User: The target is the probable copper-transporting ATPase PacS from unclassified Symploca, possibly just one domain of it.

Target sequence: METIKLKIEGMGCNGCAAKVEKLIQGVAGVIECNVNFEVEQATVSYNPQKTNFARIQQAVKGAGYGASPTM

Starting antibody Fv, numbered sequentially along each chain (H: heavy, L: light, target residues unprefixed): VH: QVQLQQSGGGLVQPGGSMKIFCAASGFTFSTAFMDWVRQSPEKGLEWVAEIDIKALNYETYYAESVKGRFTITRDDSKSRMSLQMNSLRAEDTGIYYCSGYHGYGDYWGQGTTVTVSS VL: DIQLTQTPLSLPVSLGDQASISCRSSQSLNPSSPSNSLHWYLQKPGQSPKLLIYKTSTRASGVPDRFSGSGSGTDFTLKISSVEAEDLGVYFCSQGYHEITFGGGTKLEIK

Modelled complex:
Amino acid sequence: METIKLKIEGMGCNGCAAKVEKLIQGVAGVIECNVNFEVEQATVSYNPQKTNFARIQQAVKGAGYGASPTM
Amino acid sequence: QVQLQQSGGGLVQPGGSMKIFCAASGFTFSTAFMDWVRQSPEKGLEWVAEIDIKALNYETYYAESVKGRFTITRDDSKSRMSLQMNSLRAEDTGIYYCSGYHGYGDYWGQGTTVTVSS
Amino acid sequence: DIQLTQTPLSLPVSLGDQASISCRSSQSLNPSSPSNSLHWYLQKPGQSPKLLIYKTSTRASGVPDRFSGSGSGTDFTLKISSVEAEDLGVYFCSQGYHEITFGGGTKLEIK
């Protein structure tokens, strides 16, 4: 299990954080995702045998949000 | 220019049906989450329904007061959203706004009046 | 279900006055939670609502710095440091996701 943090850009709406959390949780191999709306950051735990950072990032980017690593 | 242009509305008797529409331009409609919000003097602003984007399987959500009577749909190829309203009641009377959001964008249509009166 | 209570219902002012509008939530709002952020909208006469402040204190694009938002827990405030004619209308607080809850509104009007 690996854990990463993503800075999420474009969460300027009252439902955006919940939508981003749902998008990331929909990626096969993601174990847990928590989005902190106040700091615009997602903390994601995943199985590195099933997925990777690039696939998680693309799920967010494919929906029109920005996503970049913070660590 | 971002624009949500609404159409439809008018007078309908209780128990009747009506469909209202929202057409988008000036932004990428397919990435926006879309809502209907209504306004009346008695209840103020009241959220009615939401439809998700394709990446979230176009999932739909309804206020308890309209569940089973209203259906929200979208057609991303035409940049259009609609609300089918069945079994209308006097308390459904109001101004209906379509609203959309994505990123820092907050988009609202001009409103369309639905009057349910016998 | 969360209820938002705004006070006052009507706020008569003179141009140039400071204005303060309150929104109280029936449950504590956690600003780090995706669905618990508080927002403010302005509806000018004859217009649809427009987002003014999101996430308690962040001004939307194009909103003048005379508008400020603050608060935590159950108590939230919108302040206008010097009211201008273009600020007149009805202010609404809101919160939530899917089941969006709006406050009842505060009408800012000339004395």

Reply: Every structure and binding effect discussed here is a computational prediction, not a measurement.

User: What does H:F33I+L:Y97W do?

Reply: It is predicted to impair binding severely. In the reference, here the starting design, H:F33 in CDR-H1 lies against K19, while L:Y97 in CDR-L3 covers G15, A18 and K19. Changing both rings may disrupt the fit around that lysine, but the variant has no reliable pose to confirm it.

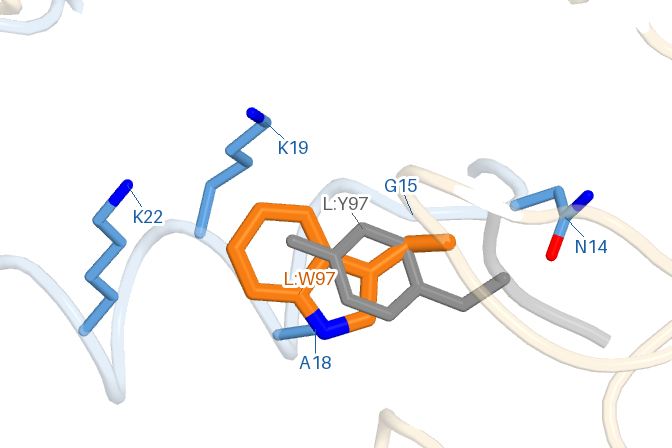
L:Y97W near G15, A18 and K19, with the old side chain gray, the new one orange and target residues blue. Each close-up shows one of several predicted models, with close polar atoms joined by dashes; the description keeps to bonds found in a majority of the models.

User: And H:L56E+L:S33P+L:Y54I?

Reply: It scores far below the reference, with no dependable pose. H:L56 in CDR-H2 rests on K19, K22 and L23, where glutamate would offer charge at the expense of hydrophobic surface. The framework ring of L:Y54 against G12 also goes, and proline restricts CDR-L1 at L:S33, which has no stable contact.

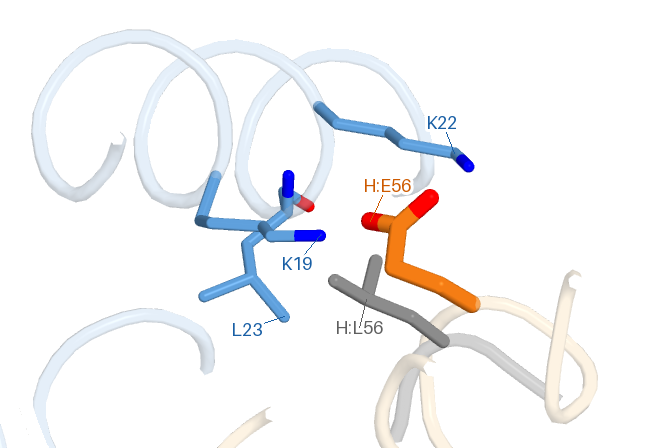
H:L56E beside K19, K22 and L23, overlaid on the reference pose.

User: How about H:F33E+H:Y104Q+L:S32L?

Reply: The predicted effect is strongly negative, and the placement is uncertain. L:S32 only grazes V35 and E38, so the likelier costs are two aromatic contacts: H:F33 on K19, and CDR-H3's H:Y104 on G10 and G12. Glycines expose backbone that a flat ring can cover well.

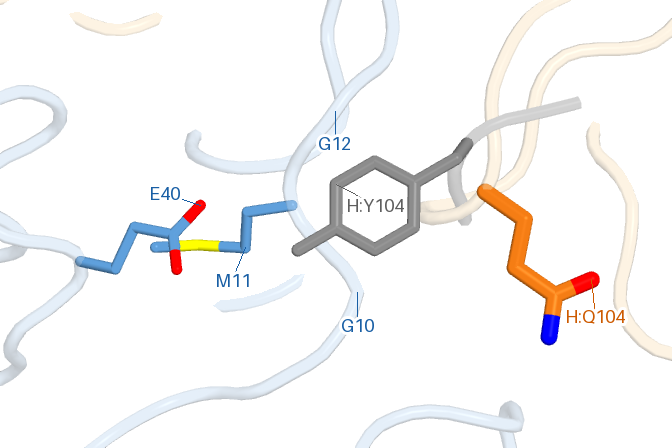
H:Y104Q with G10, M11, G12 and E40.

User: What happens with H:Y101Q+L:S32L+L:G96E?

Reply: This variant scores below the reference. H:Y101 in CDR-H3 gives up its ring against C13 and G15, and glutamate may crowd the spot where L:G96 brushes N14. Without a trustworthy pose, neither can be separated from L:S32L.

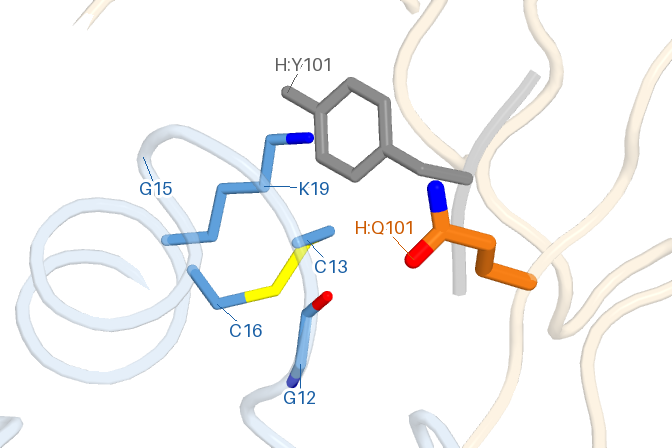
H:Y101Q near C13 and G15.

User: And H:L56Q+L:S37A?

Reply: The pair is predicted to impair binding greatly, leaving the pose unresolved. L:S37 in CDR-L1 hardly reaches F37, so I suspect the polar replacement for the leucine on K19, K22 and L23.

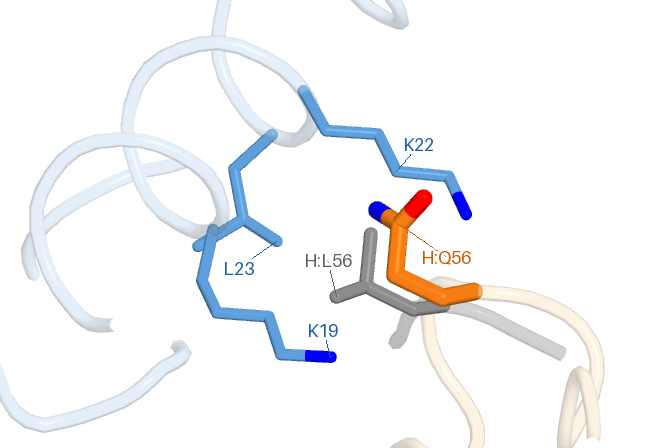
H:L56Q beside K19, K22 and L23, overlaid on the reference pose.

User: What about H:F33R+L:K55S?

Reply: It scores far lower, with no credible pose. Arginine would put positive charge beside K19. Serine in CDR-L2 is uncharged and short, so it cannot keep L:K55's salt bridge to E40 and probably loses its contact with F37.

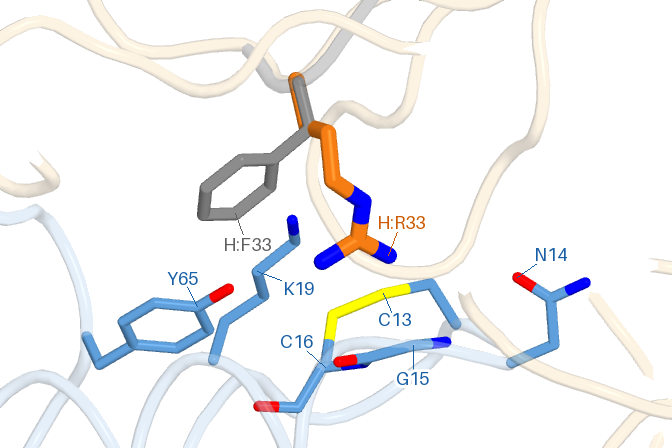
H:F33R near K19, overlaid on the reference pose.

User: How does L:T58S+L:Y97R fare?

Reply: It is predicted to improve binding and becomes the reference. L:58 in CDR-L2 has no stable contact either way. L:R97 only skims G15, giving up the tyrosine's packing, while neighboring L:H98 gains a hydrogen bond to K19. That bond may help, but the contacts do not fully explain the gain.

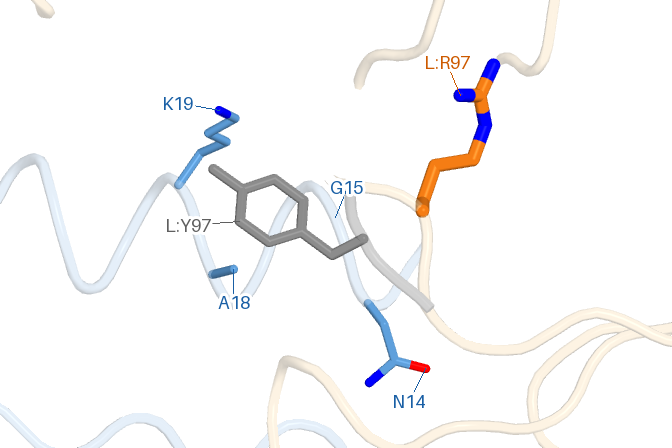
L:Y97R with G15, A18 and K19.

User: And H:F33P+H:H102F?

Reply: The predicted effect is heavily negative, with no settled pose. Proline removes the ring on K19. H:H102 lies against G64 and Y65 and hydrogen-bonds to the A63 backbone, which a phenylalanine side chain cannot do.

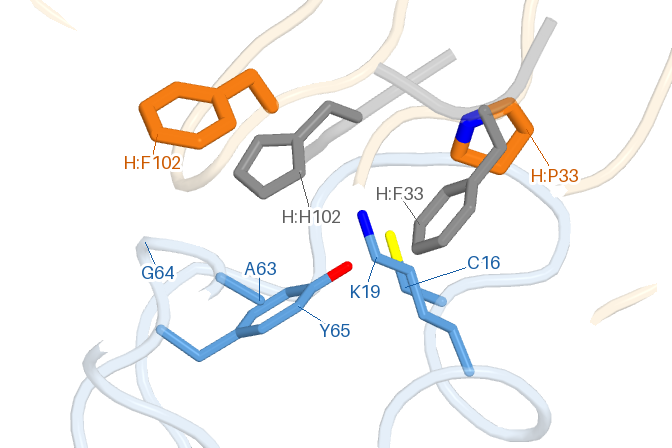
H:H102F and H:F33P with K19, A63, G64 and Y65.

User: What does H:Y104F+L:P34L give?

Reply: It scores well below the reference and cannot be placed reliably. Phenylalanine keeps a ring for G12, so the more disruptive change may be in CDR-L1. There, rigid L:P34 sits against A17 and A18 and makes a backbone hydrogen bond to N14.

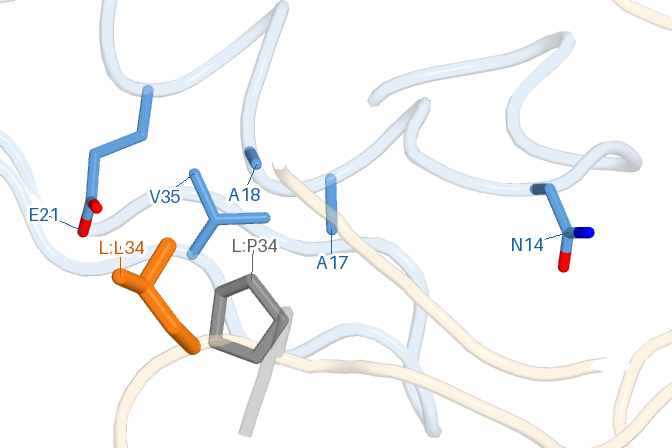
L:P34L near N14, A17 and A18.

User: And H:F33L+H:Y104F?

Reply: This is predicted to impair binding sharply, again without a firm pose. H:104 loses only a hydroxyl, whereas leucine replaces the flat face against K19. Hydrophobicity alone may not suffice at H:33.

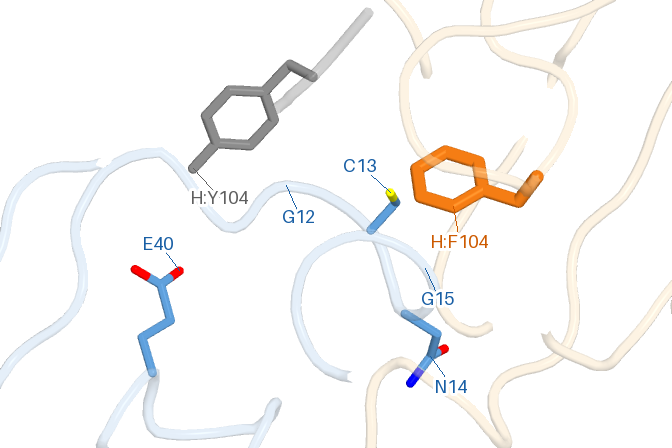
H:Y104F near G12 and E40, overlaid on the reference pose.

User: How about H:G103L+H:Y104K+L:S32I?

Reply: The predicted effect is very negative, and the pose is unclear. H:G103 lightly contacts G10, G12, C13, C16 and Y65, probably leaving little room for leucine. Lysine removes the ring on G12, and isoleucine could disturb L:S32's backbone hydrogen bond with F37.

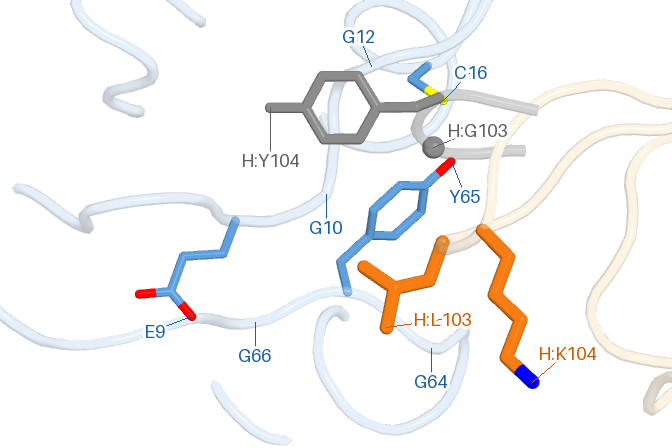
H:G103L and H:Y104K with G10, G12, C16 and Y65.

User: What about H:F33E+L:S33Q+L:H98E?

Reply: It scores far below the reference, with no convincing pose. Two glutamates near K19 might seem complementary, but they replace H:F33's packing and L:H98's hydrogen bond beside an already acidic CDR-H2. L:S33's backbone hydrogen bond to N14 may suffer too.

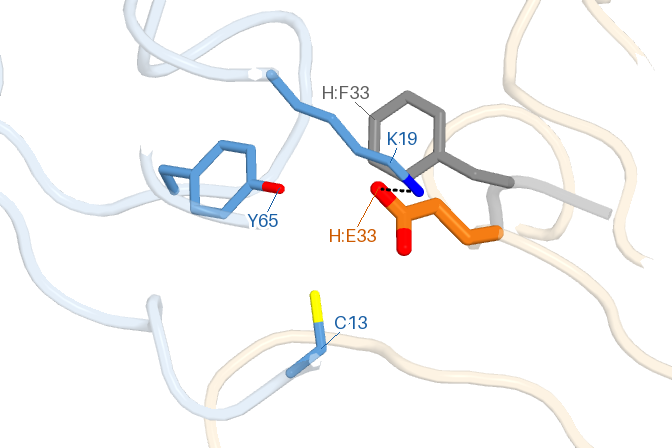
H:F33E with C13, K19 and Y65.

User: And H:Y101K+L:S37A+L:H39F?

Reply: The predicted effect is positive, and all three carry into the new reference. L:H39 touched only N14, whereas L:F39 spans G12, C13 and N14. L:A37 keeps a hydrogen bond to N14 through backbone and lies against F37. H:K101 retains C13 but loses G15.

Elsewhere, H:Y104 gains contacts with M11 and E40, while H:D52 loses its salt bridge to K22 and H:H102 its bond to A63 and contact with G64. Broader coverage of the target loop may outweigh those losses, though no single mutation can be credited.

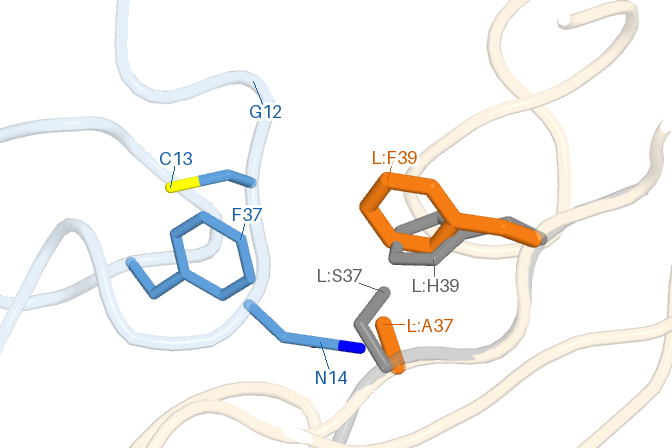
L:H39F and L:S37A with G12, C13, N14 and F37, the old binder overlaid on the new pose.

User: What does L:S35D+L:R97K do?

Reply: Predicted binding is essentially unchanged, so the reference stays. L:35 trades contact with F37 for a light touch on G15 and A18, and L:K97 lacks the arginine's contacts with N14 and G15. L:A37's bond to N14 and L:F39's contact with G12 also vanish. The contacts do not explain why this costs so little.

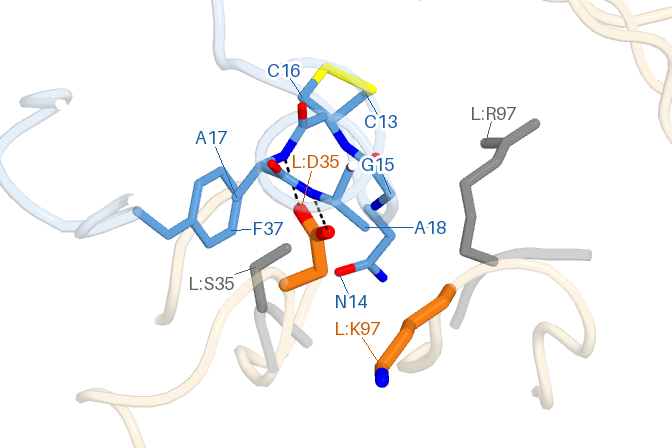
L:S35D and L:R97K near N14, G15, A18 and F37.

User: And H:D52T+H:L56Q?

Reply: It scores below the reference. H:T52 loses the aspartate's salt bridge to K19 with nothing in its place. H:Q56 also leaves K19, though it still meets K22 and L23 and hydrogen-bonds to the K22 backbone. The pose shifts, and CDR-L1 gains bonds to N34, V35 and F37, while H:Y104 loses its bond to G10 and contact with M11. A looser hold on K19 is a plausible cause.

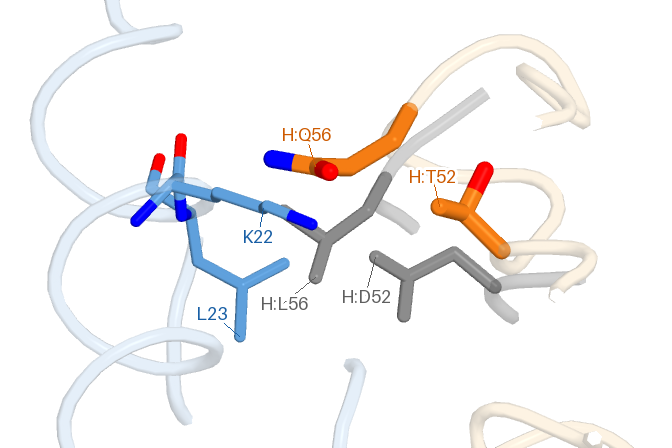
H:L56Q and H:D52T with K22 and L23, the old binder overlaid on the new pose.

User: How does H:D52Y+H:Y104F fare?

Reply: It is predicted to improve binding and becomes the reference. H:Y52 exchanges the K19 salt bridge for packing along K19 and K22, whose long carbon chains suit a ring. H:F104 stays on G10 and G12 but loses the M11 contact and hydrogen bonds to G10 and E40. Meanwhile H:L56 leaves K19, H:H102 regains G64, and L:P31 gains a backbone bond with F37. Both earlier variants with H:Y104F scored poorly, so its partner mutations seem to matter.

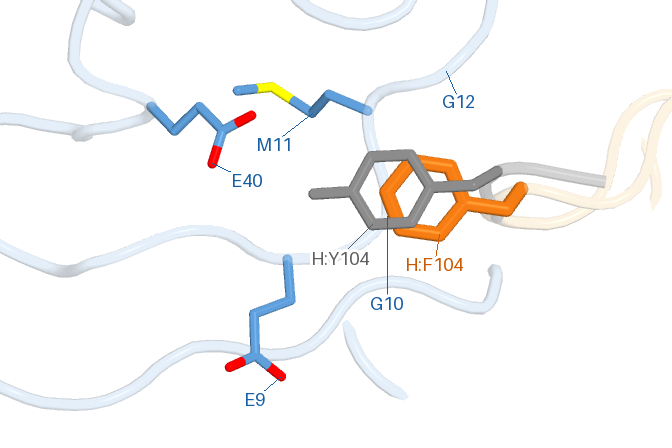
H:Y104F with G10, M11, G12 and E40.

User: Which design is best overall?

Reply: That one, combining H:D52Y+H:Y101K+H:Y104F+L:S37A+L:H39F+L:T58S+L:Y97R. It scores far above the start, with moderate confidence in its predicted interface.

Final sequence: VH: QVQLQQSGGGLVQPGGSMKIFCAASGFTFSTAFMDWVRQSPEKGLEWVAEIYIKALNYETYYAESVKGRFTITRDDSKSRMSLQMNSLRAEDTGIYYCSGKHGFGDYWGQGTTVTVSS VL: DIQLTQTPLSLPVSLGDQASISCRSSQSLNPSSPSNALFWYLQKPGQSPKLLIYKTSSRASGVPDRFSGSGSGTDFTLKISSVEAEDLGVYFCSQGRHEITFGGGTKLEIK

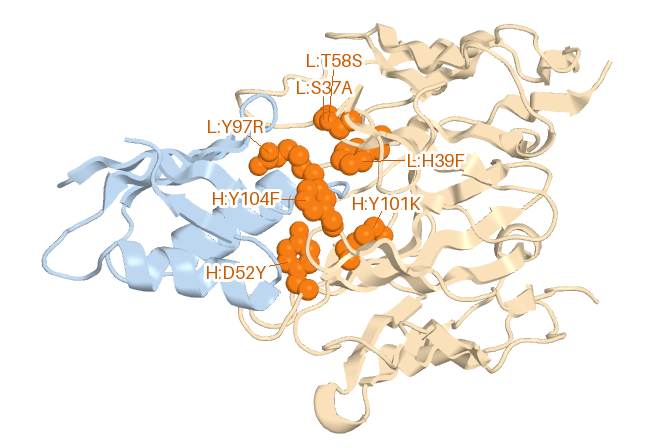
The whole final complex, with the target pale blue, the binder pale orange and side chains that differ from the start as orange spheres.

User: What does this target want from a binder?

Reply: On the helix, the predictions favor rings and hydrophobic surface against K19, K22 and L23, from H:F33, H:Y52 and H:L56. Charges complement this: H:E50 pairs with K19, H:E59 with K22 and L:R97 with E21.

Over the G10 to N14 loop they favor aromatics, namely H:F104, L:F39 and L:Y54, with glycine kept at H:103. H:H102 covers A63 and G64, CDR-L1 offers backbone bonds and small side chains around F37, and L:K55 pairs with E40.

They disfavor replacing H:F33, making H:56 polar, removing the ring at H:104, or adding a side chain at H:103 or L:96. Every such variant scored lower, but each carried other mutations, so these cautions remain inferences.